Designing a minibinder for a MarR family regulator

The target is a MarR family transcriptional regulator from Acidobacteriaceae.

Target sequence: MIAEVLGLNKTDLAGVDFLYSQDGTCTAGELSRATGLTSGSTTALIDRLEKAGYAVREDDPTDRRRQIVRLSDKAHARCEAVYEPIRKEMFKLWSNYNASELELIVRFLTEGVKLHGTGLERLRSTRFDSVARKAQSSPKARKRP

Starting binder: MTLEQNEAKMEAYEKKAEKAKEELKKYANKDKEKYYDALFELAKTAGNANAKRIEYLDDRIEELENN

The predicted pose of the binder on its target:
Amino acid sequence: MIAEVLGLNKTDLAGVDFLYSQDGTCTAGELSRATGLTSGSTTALIDRLEKAGYAVREDDPTDRRRQIVRLSDKAHARCEAVYEPIRKEMFKLWSNYNASELELIVRFLTEGVKLHGTGLERLRSTRFDSVARKAQSSPKARKRP
Amino acid sequence: MTLEQNEAKMEAYEKKAEKAKEELKKYANKDKEKYYDALFELAKTAGNANAKRIEYLDDRIEELENN
């Protein structure tokens, strides 16, 4: 798990990942929206990242009530160490495909992201008894306290 | 996690995927490195969305087993 490699919980990892995807900086408001956290929970997340040495706060020179959150050099280097080898291998793989094939891959990935709502709506309407019977055939997931 | 919390996370992944798709269109046949960067972001987003779906389903199965 990437969270374990970075020594972070899942929420903190989501914050670091968003910062990394934004070239290392964002506002506290952007971070709140990206993580789905309340403003209070976002402040707590930023506090934890700062104490761990993963982020620093900076004042916005145009609005003193607005905070800029920046990924530390240490955190950026750790993200690079995790992601850069993966990026390089993926670029090698994709270099073997022509433009038409890459367009198919893009469509597959994009459509896969969108399937979430349809699948969950069916589960909301599905009787749980049929799901429980199938789940009983998977021994680890079926052990009970 | 609640269904509402899961839906909010999925909407965020959909927005990230659409942004990556816009970048892919922008750089198609123009800048191969930036095209691959956008494709990597899309692939990562799809993987994260799938992992979150699995977490949600595991939670629902656990609820059934505890009833």

All structures and outcomes here are computed predictions, and none has been checked by experiment.

What happens when the starting binder takes D37R/N50P, both in its second helix?

Result: Predicted affinity is about the same, so the starting binder remains the current lead. R37 trades the aspartate's salt bridge with target R87 for one with target E80, while lying against the like-charged R87. P50 gains contact with target H116. The gains and costs may cancel.

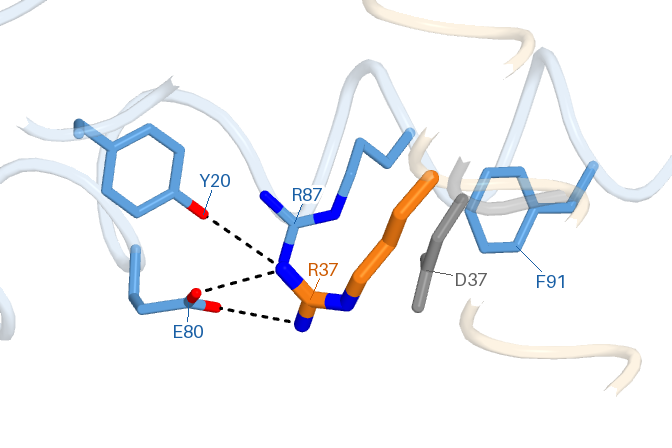
D37R near target Y20, E80, R87 and F91, with the old side chain gray, the new one orange and target residues blue. Throughout, dashed lines are the polar contacts of just the one model drawn; only those that persist from model to model count as bonds in the text.

How does the binder fare with L24F/A46Y, which puts an aromatic ring on each helix?

Result: Predicted affinity rises, and this variant becomes the current lead. L24 touched target V106, whereas F24 also reaches L102 and E103. A46 met target L109, whereas Y46 spreads across F108, L109, G112 and V113, and the binder shifts position. The larger rings probably cover this mostly nonpolar target helix more fully, though their contributions cannot be separated.

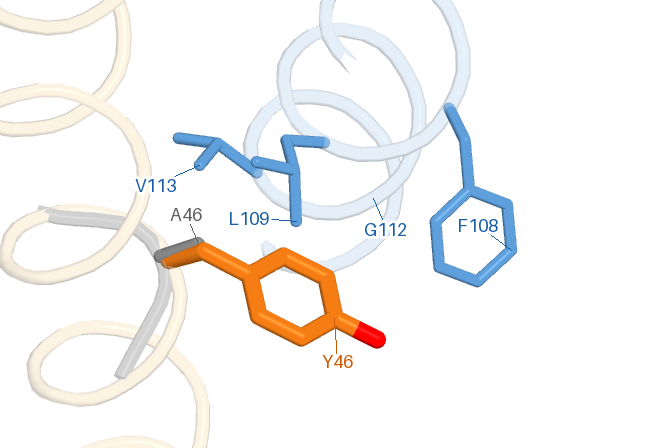
A46Y with target F108, L109, G112 and V113, the old binder overlaid on the new pose.

What does A12L/D37R/R60L do to the new lead?

Result: It scores level with the lead and is not kept. Binder L12 finds target R33 and A34, L60 finds target F128, and R37 again pairs with target E80. As the binder moves, however, its M10 and N50 lose contact with target H116, which may offset the additions.

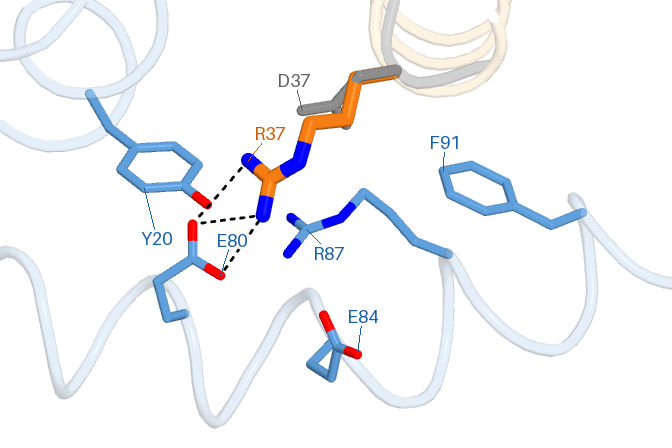
D37R with target E80, E84, R87 and F91, the old binder overlaid on the new pose.

Is Y13V/Y35D/A49N expected to help or hurt?

Result: It is expected to hurt greatly. In the lead, Y13 grazes target S21 and V113, Y35 rests on target L102, and A49 sits against target H116. The variant cannot be placed reliably, so its contacts are unknown. Putting a charge beside a leucine or crowding the histidine could each be costly.

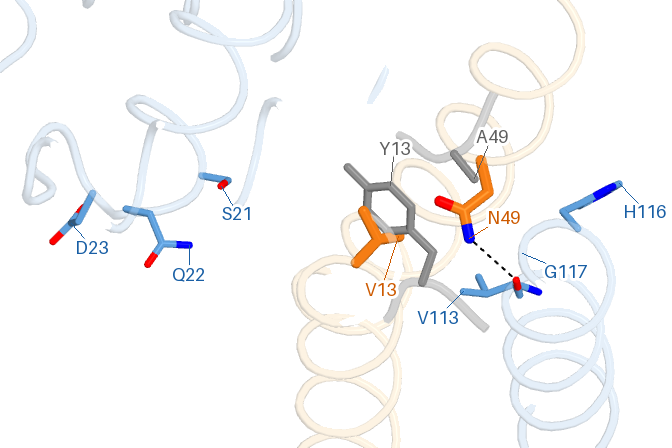
A49N and Y13V with target S21, Q22, V113 and H116.

What comes of placing arginines on the second helix with D37R/K44R?

Result: Predicted affinity holds steady, and the lead stays. Binder K44 had a hydrogen bond to target Y20 and a salt bridge with E80. R44 turns to target D17 and Y83, while R37 takes over target E80. This looks like an exchange of polar partners of similar worth.

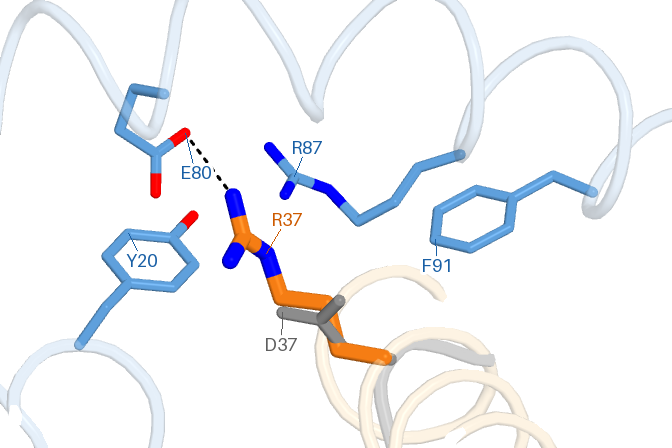
D37R with target Y20, E80, R87 and F91, the old binder superimposed on the new pose.

Where does Y36D/L39V/A49D land?

Result: It scores far below the lead, with no dependable bound arrangement. Binder Y36 had lain against target F91 and W94, L39 against W94, and A49 against target H116. Aspartate is costly to bury and valine reaches less far than leucine, so poorer coverage of these rings is a plausible cause.

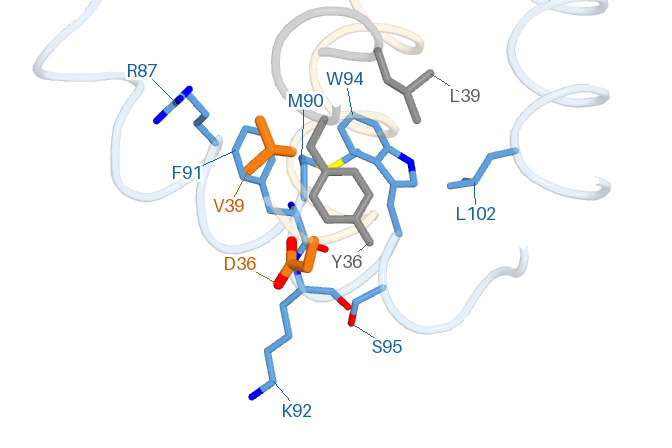
L39V and Y36D with target F91, W94, S95 and L102, the variant overlaid on the earlier design's pose.

How does N6F/K44R compare with the lead?

Result: The two score about the same, and the lead is retained. F6 gives the first helix a nonpolar contact with target L120, but R44 only brushes target Y20 and S21, giving up the lysine's polar bonds. The binder also shifts, taking its A49 and N50 off target H116. Again, new contacts come with losses elsewhere.

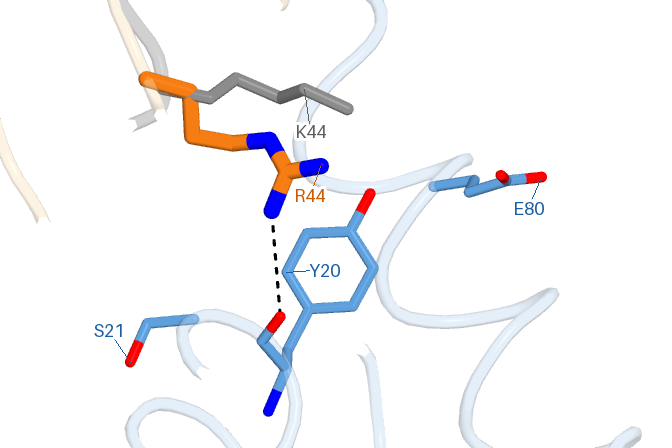
K44R with target Y20, S21 and E80.

What is the effect of K9W/D37R?

Result: Predicted affinity increases, and both mutations enter the current lead. K9, in the first helix, had no stable partner. W9 lies against target D17, F18 and A34 and donates a hydrogen bond to the A34 backbone, which suits a broad ring carrying an NH group. R37 bridges to target E80 as before. Earlier variants containing D37R made no headway, which points toward the tryptophan, but K9W is not tested alone.

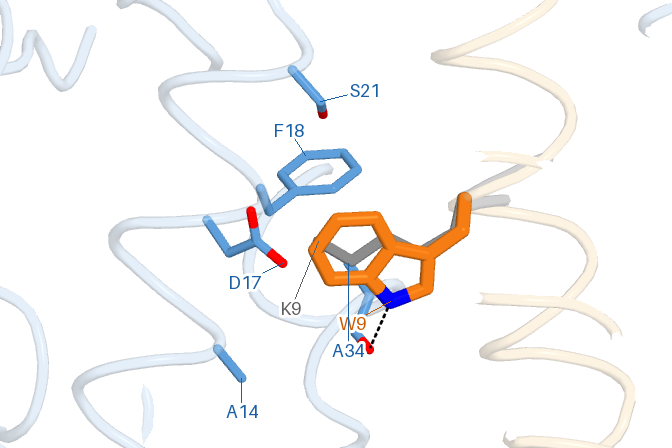
K9W with target A14, D17, F18 and A34, the old binder overlaid on the new pose.

What if the first helix now takes W9V/E14I?

Result: Predicted affinity is essentially unchanged, so W9 and E14 stay. V9 exchanges the tryptophan's contacts for target T35, while I14 keeps target K114 and adds V113. Binder K16 also picks up target F18, and K44 pairs with target D17. These gains may compensate for the ring, which appears replaceable in this setting.

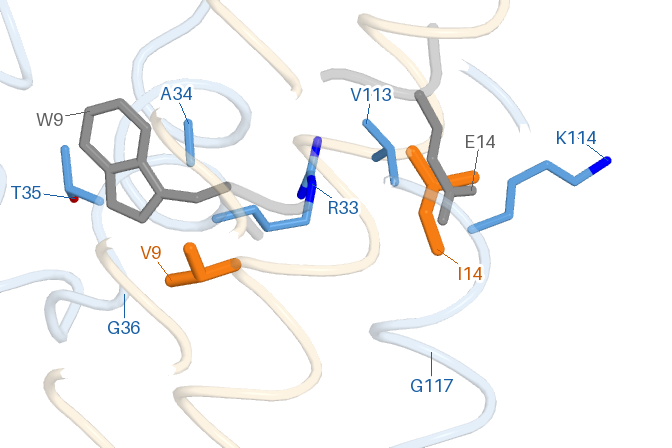
W9V and E14I with target A34, T35, V113 and K114.

And how does the combination E14I/Y36D fare?

Result: Predicted affinity falls sharply, and no reliable complex emerges. E14I, beside target K114, was tolerated in the previous variant, so suspicion rests on Y36D. A short, charged aspartate is probably a poor substitute for a ring lying against target F91 and W94.

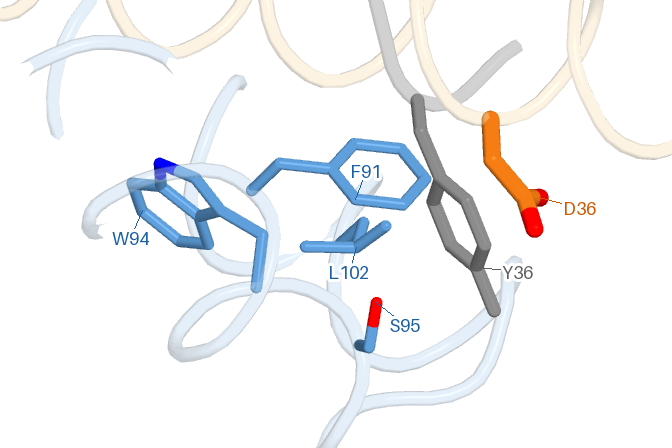
Y36D with target F91, W94, S95 and L102.

What follows from replacing the binder's phenylalanines through F24Y/F40L?

Result: The variant scores far below the lead. F40 had nestled among target Y83, I86, R87, M90 and W94. With the binder displaced, L40 meets target F91, W94 and L102 instead, and Y24 loses the patch around target V106. Salt bridges to target K114 and R124 also disappear. Either the added hydroxyl at 24 or the smaller side chain at 40 could upset the fit.

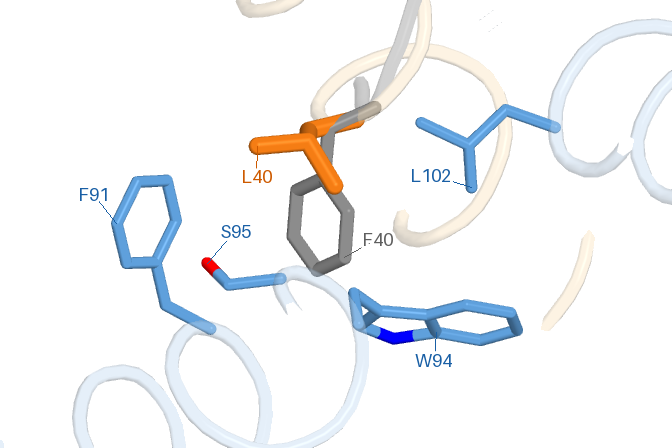
F40L with target F91, W94, S95 and L102, the old binder overlaid on the new pose.

Which way does E7D/R53M move the prediction?

Result: It scores on a par with the lead and is set aside. The shorter D7 still forms a salt bridge with target R124. M53 loses the arginine's hydrogen bond to the target H116 backbone but stays against H116 and L120, suggesting that a long nonpolar side chain can do much of the work here.

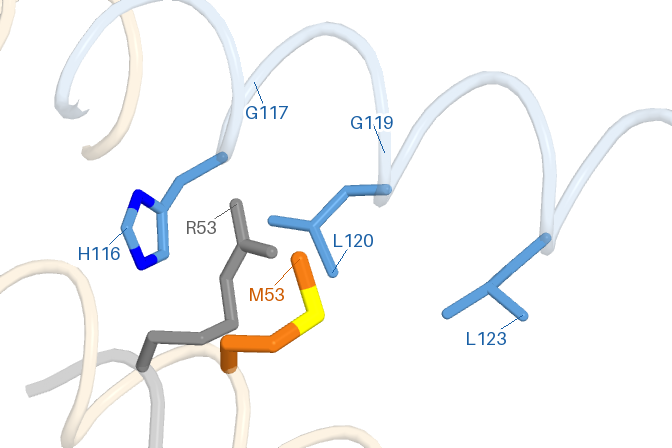
R53M with target H116, G119, L120 and L123.

What should we expect from E4K/Y36N?

Result: Predicted affinity decreases steeply. Binder E4 only skimmed target R33, and K4 has no lasting partner. N36 loses the tyrosine's hold on target F91 and W94, and the binder moves, breaking its salt bridges to target K114 and R124. Position 36 is the likelier cause. Since asparagine is neutral, losing the ring may be damaging even without an added charge.

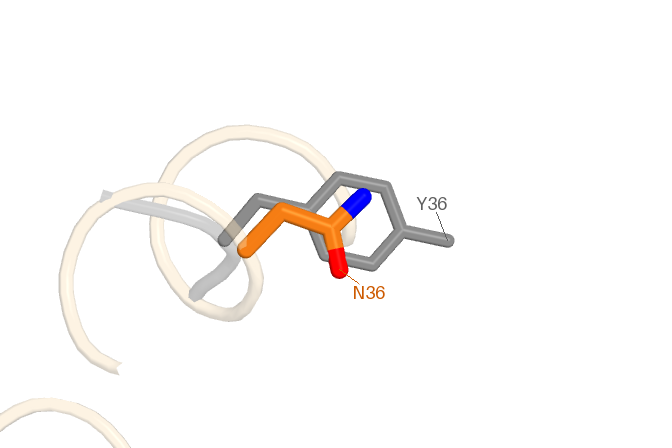
Y36N, the old binder overlaid on the new pose, with no target residue near enough to draw.

How does the second helix respond to R37E/L42E?

Result: The pair is expected to hurt badly. E37 loses the bridge to target E80 and finds no replacement. L42 had touched target V106 and L109, whereas E42 keeps only V106 in a rearranged complex. Position 37 was acidic in earlier leads, so a charge facing the nonpolar surface at 42 seems the greater problem.

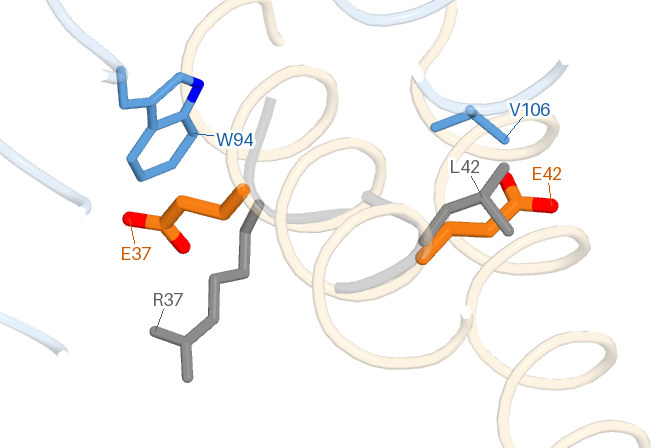
L42E and R37E with target W94 and V106, the old binder superimposed on the new pose.

What does enlarging two alanines with A8R/A43M do?

Result: Predicted affinity hardly moves, and the alanines stay. Binder position 8 switches from target R33 and A34 to the loop residue G36. M43 keeps target W94 and adds M90, while binder W9 slips from target A34 toward A14 and T35. There seems to be room for larger side chains, without a net benefit.

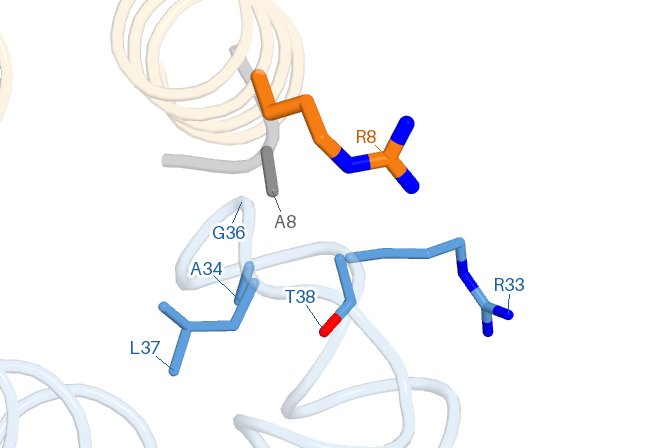
A8R with target R33, A34, G36 and L37.

Where does A12S/Y13E/Y46V stand against the lead?

Result: It scores far below. V46 still touches target L109 and V113 but no longer reaches G112. E13 stays in marginal contact with target V113, and S12 meets target R33. These modest changes do not fully explain so large a drop. Lost bulk at 46 or 13 may matter, and the earlier variant that removed Y13 also fell steeply.

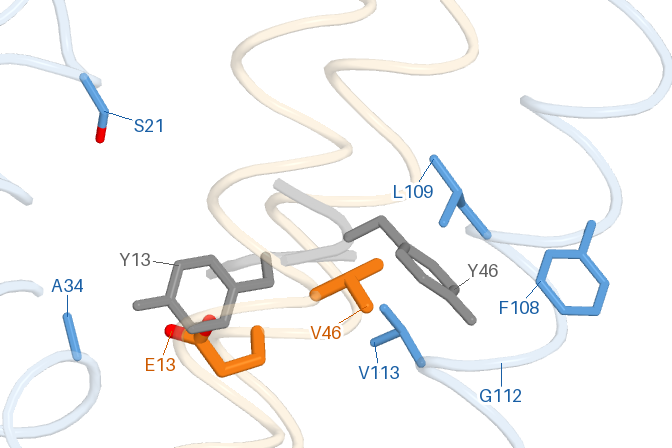
Y46V and Y13E with target S21, L109, G112 and V113.

What is the outcome of L39F/E41D/K52Q, all in the second helix?

Result: Predicted affinity falls. F39 extends beyond target W94 to L102, I105 and V106, but binder A43 loses its own contact with W94. D41 and Q52 have no stable partners, where E41 lay near target E80 and K52 grazed target D17. The larger ring may disturb neighbouring packing, though the contacts leave the cause unclear.

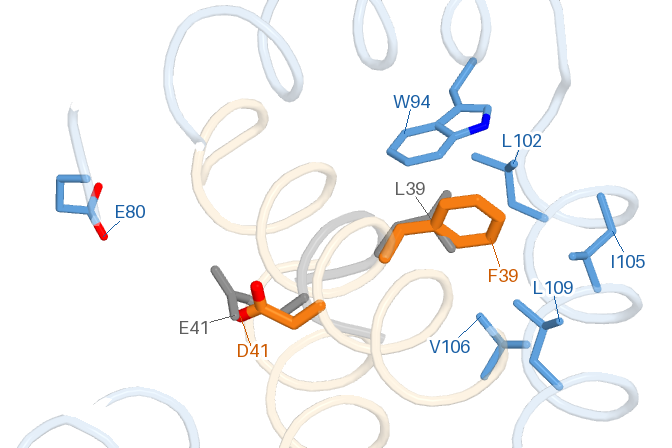
L39F and E41D with target E80, W94, L102, I105 and V106.

How about K44R/N48K/N50P, in the middle of the same helix?

Result: Predicted affinity rises, and the variant becomes the current lead. R44 lies against target Y20 as well as Y83. K48 forms a salt bridge with target D17, where N48 had no regular partner. P50 replaces a hydrogen bond to target H116 with packing, although proline usually strains a helix. K44R and N50P appeared earlier in variants that changed little, so the new salt bridge is a tempting explanation, but the mutations may act together.

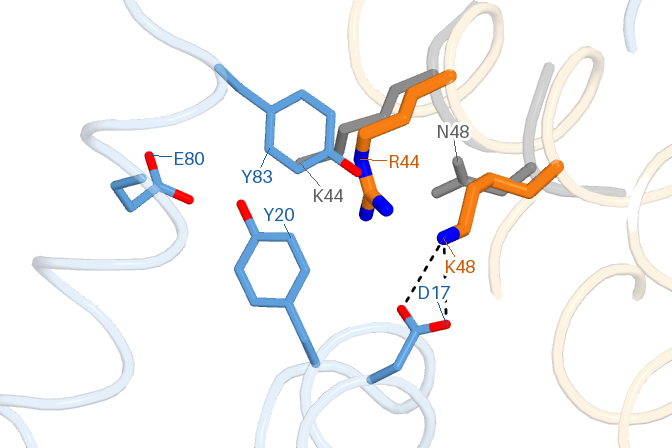
K44R and N48K with target D17, Y20, E80 and Y83.

What happens when this lead takes A12L/R60L/I61E?

Result: Predicted affinity decreases, so the mutations are dropped. L12 keeps target F18 and exchanges Q22 for A34, while binder Q5 loses its packing and backbone hydrogen bond with A34. L60 meets target R127 where R60 skimmed D129, and position 61 has no steady partner before or after. A12L and R60L were tolerated together earlier, so the cause could be I61E or their changed surroundings.

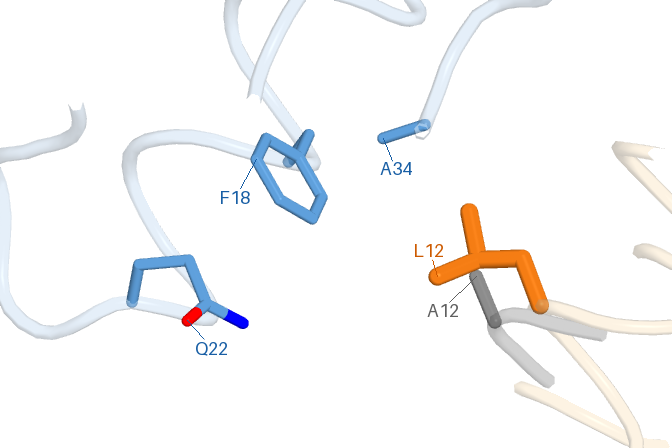
A12L with target F18, Q22 and A34.

The best design overall carries K9W/L24F/D37R/K44R/A46Y/N48K/N50P. It scores far above the starting binder, and its interface is predicted with confidence.

Final binder: MTLEQNEAWMEAYEKKAEKAKEEFKKYANKDKEKYYRALFELARTYGKAPAKRIEYLDDRIEELENN

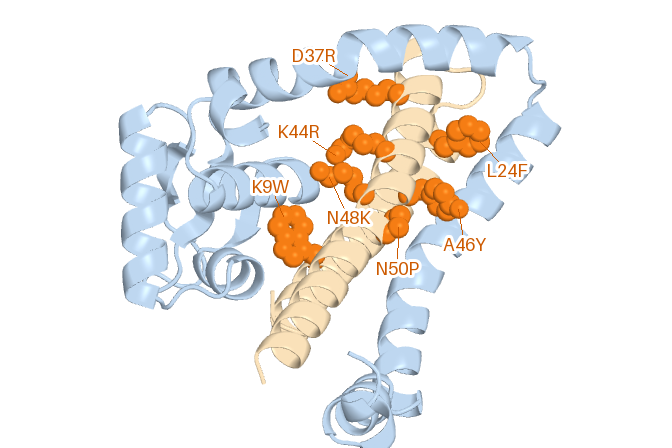
The final complex, with the target pale blue, the binder pale orange and side chains that differ from the start as orange spheres.

The predictions favor a binder that covers the target's nonpolar helical surfaces with aromatic side chains: Y36 against target F91 and W94, F40 among target Y83, I86, M90 and W94, and F24 and Y46 along the target stretch from L102 to V113. Leucines at binder positions 39 and 42 complete this core.

Around it, the favored design places W9 beside target F18 and A34, R44 against target Y20 and Y83, and the compact A49 and P50 against target H116. Complementary charges line the edges, with binder K48, R37, E18 and E7 facing target D17, E80, K114 and R124, respectively. Binder positions 9, 37, 44 and 53 each tolerate more than one kind of side chain.

The predictions most consistently disfavor a small polar residue at binder position 36. Judging from combined mutations, they also argue against a charge at 42, polar residues at 49, tyrosine at 24, phenylalanine at 39, and removing the rings at 13, 35, 40 or 46. Extra contacts at the rim bring little predicted gain when existing ones are lost in exchange.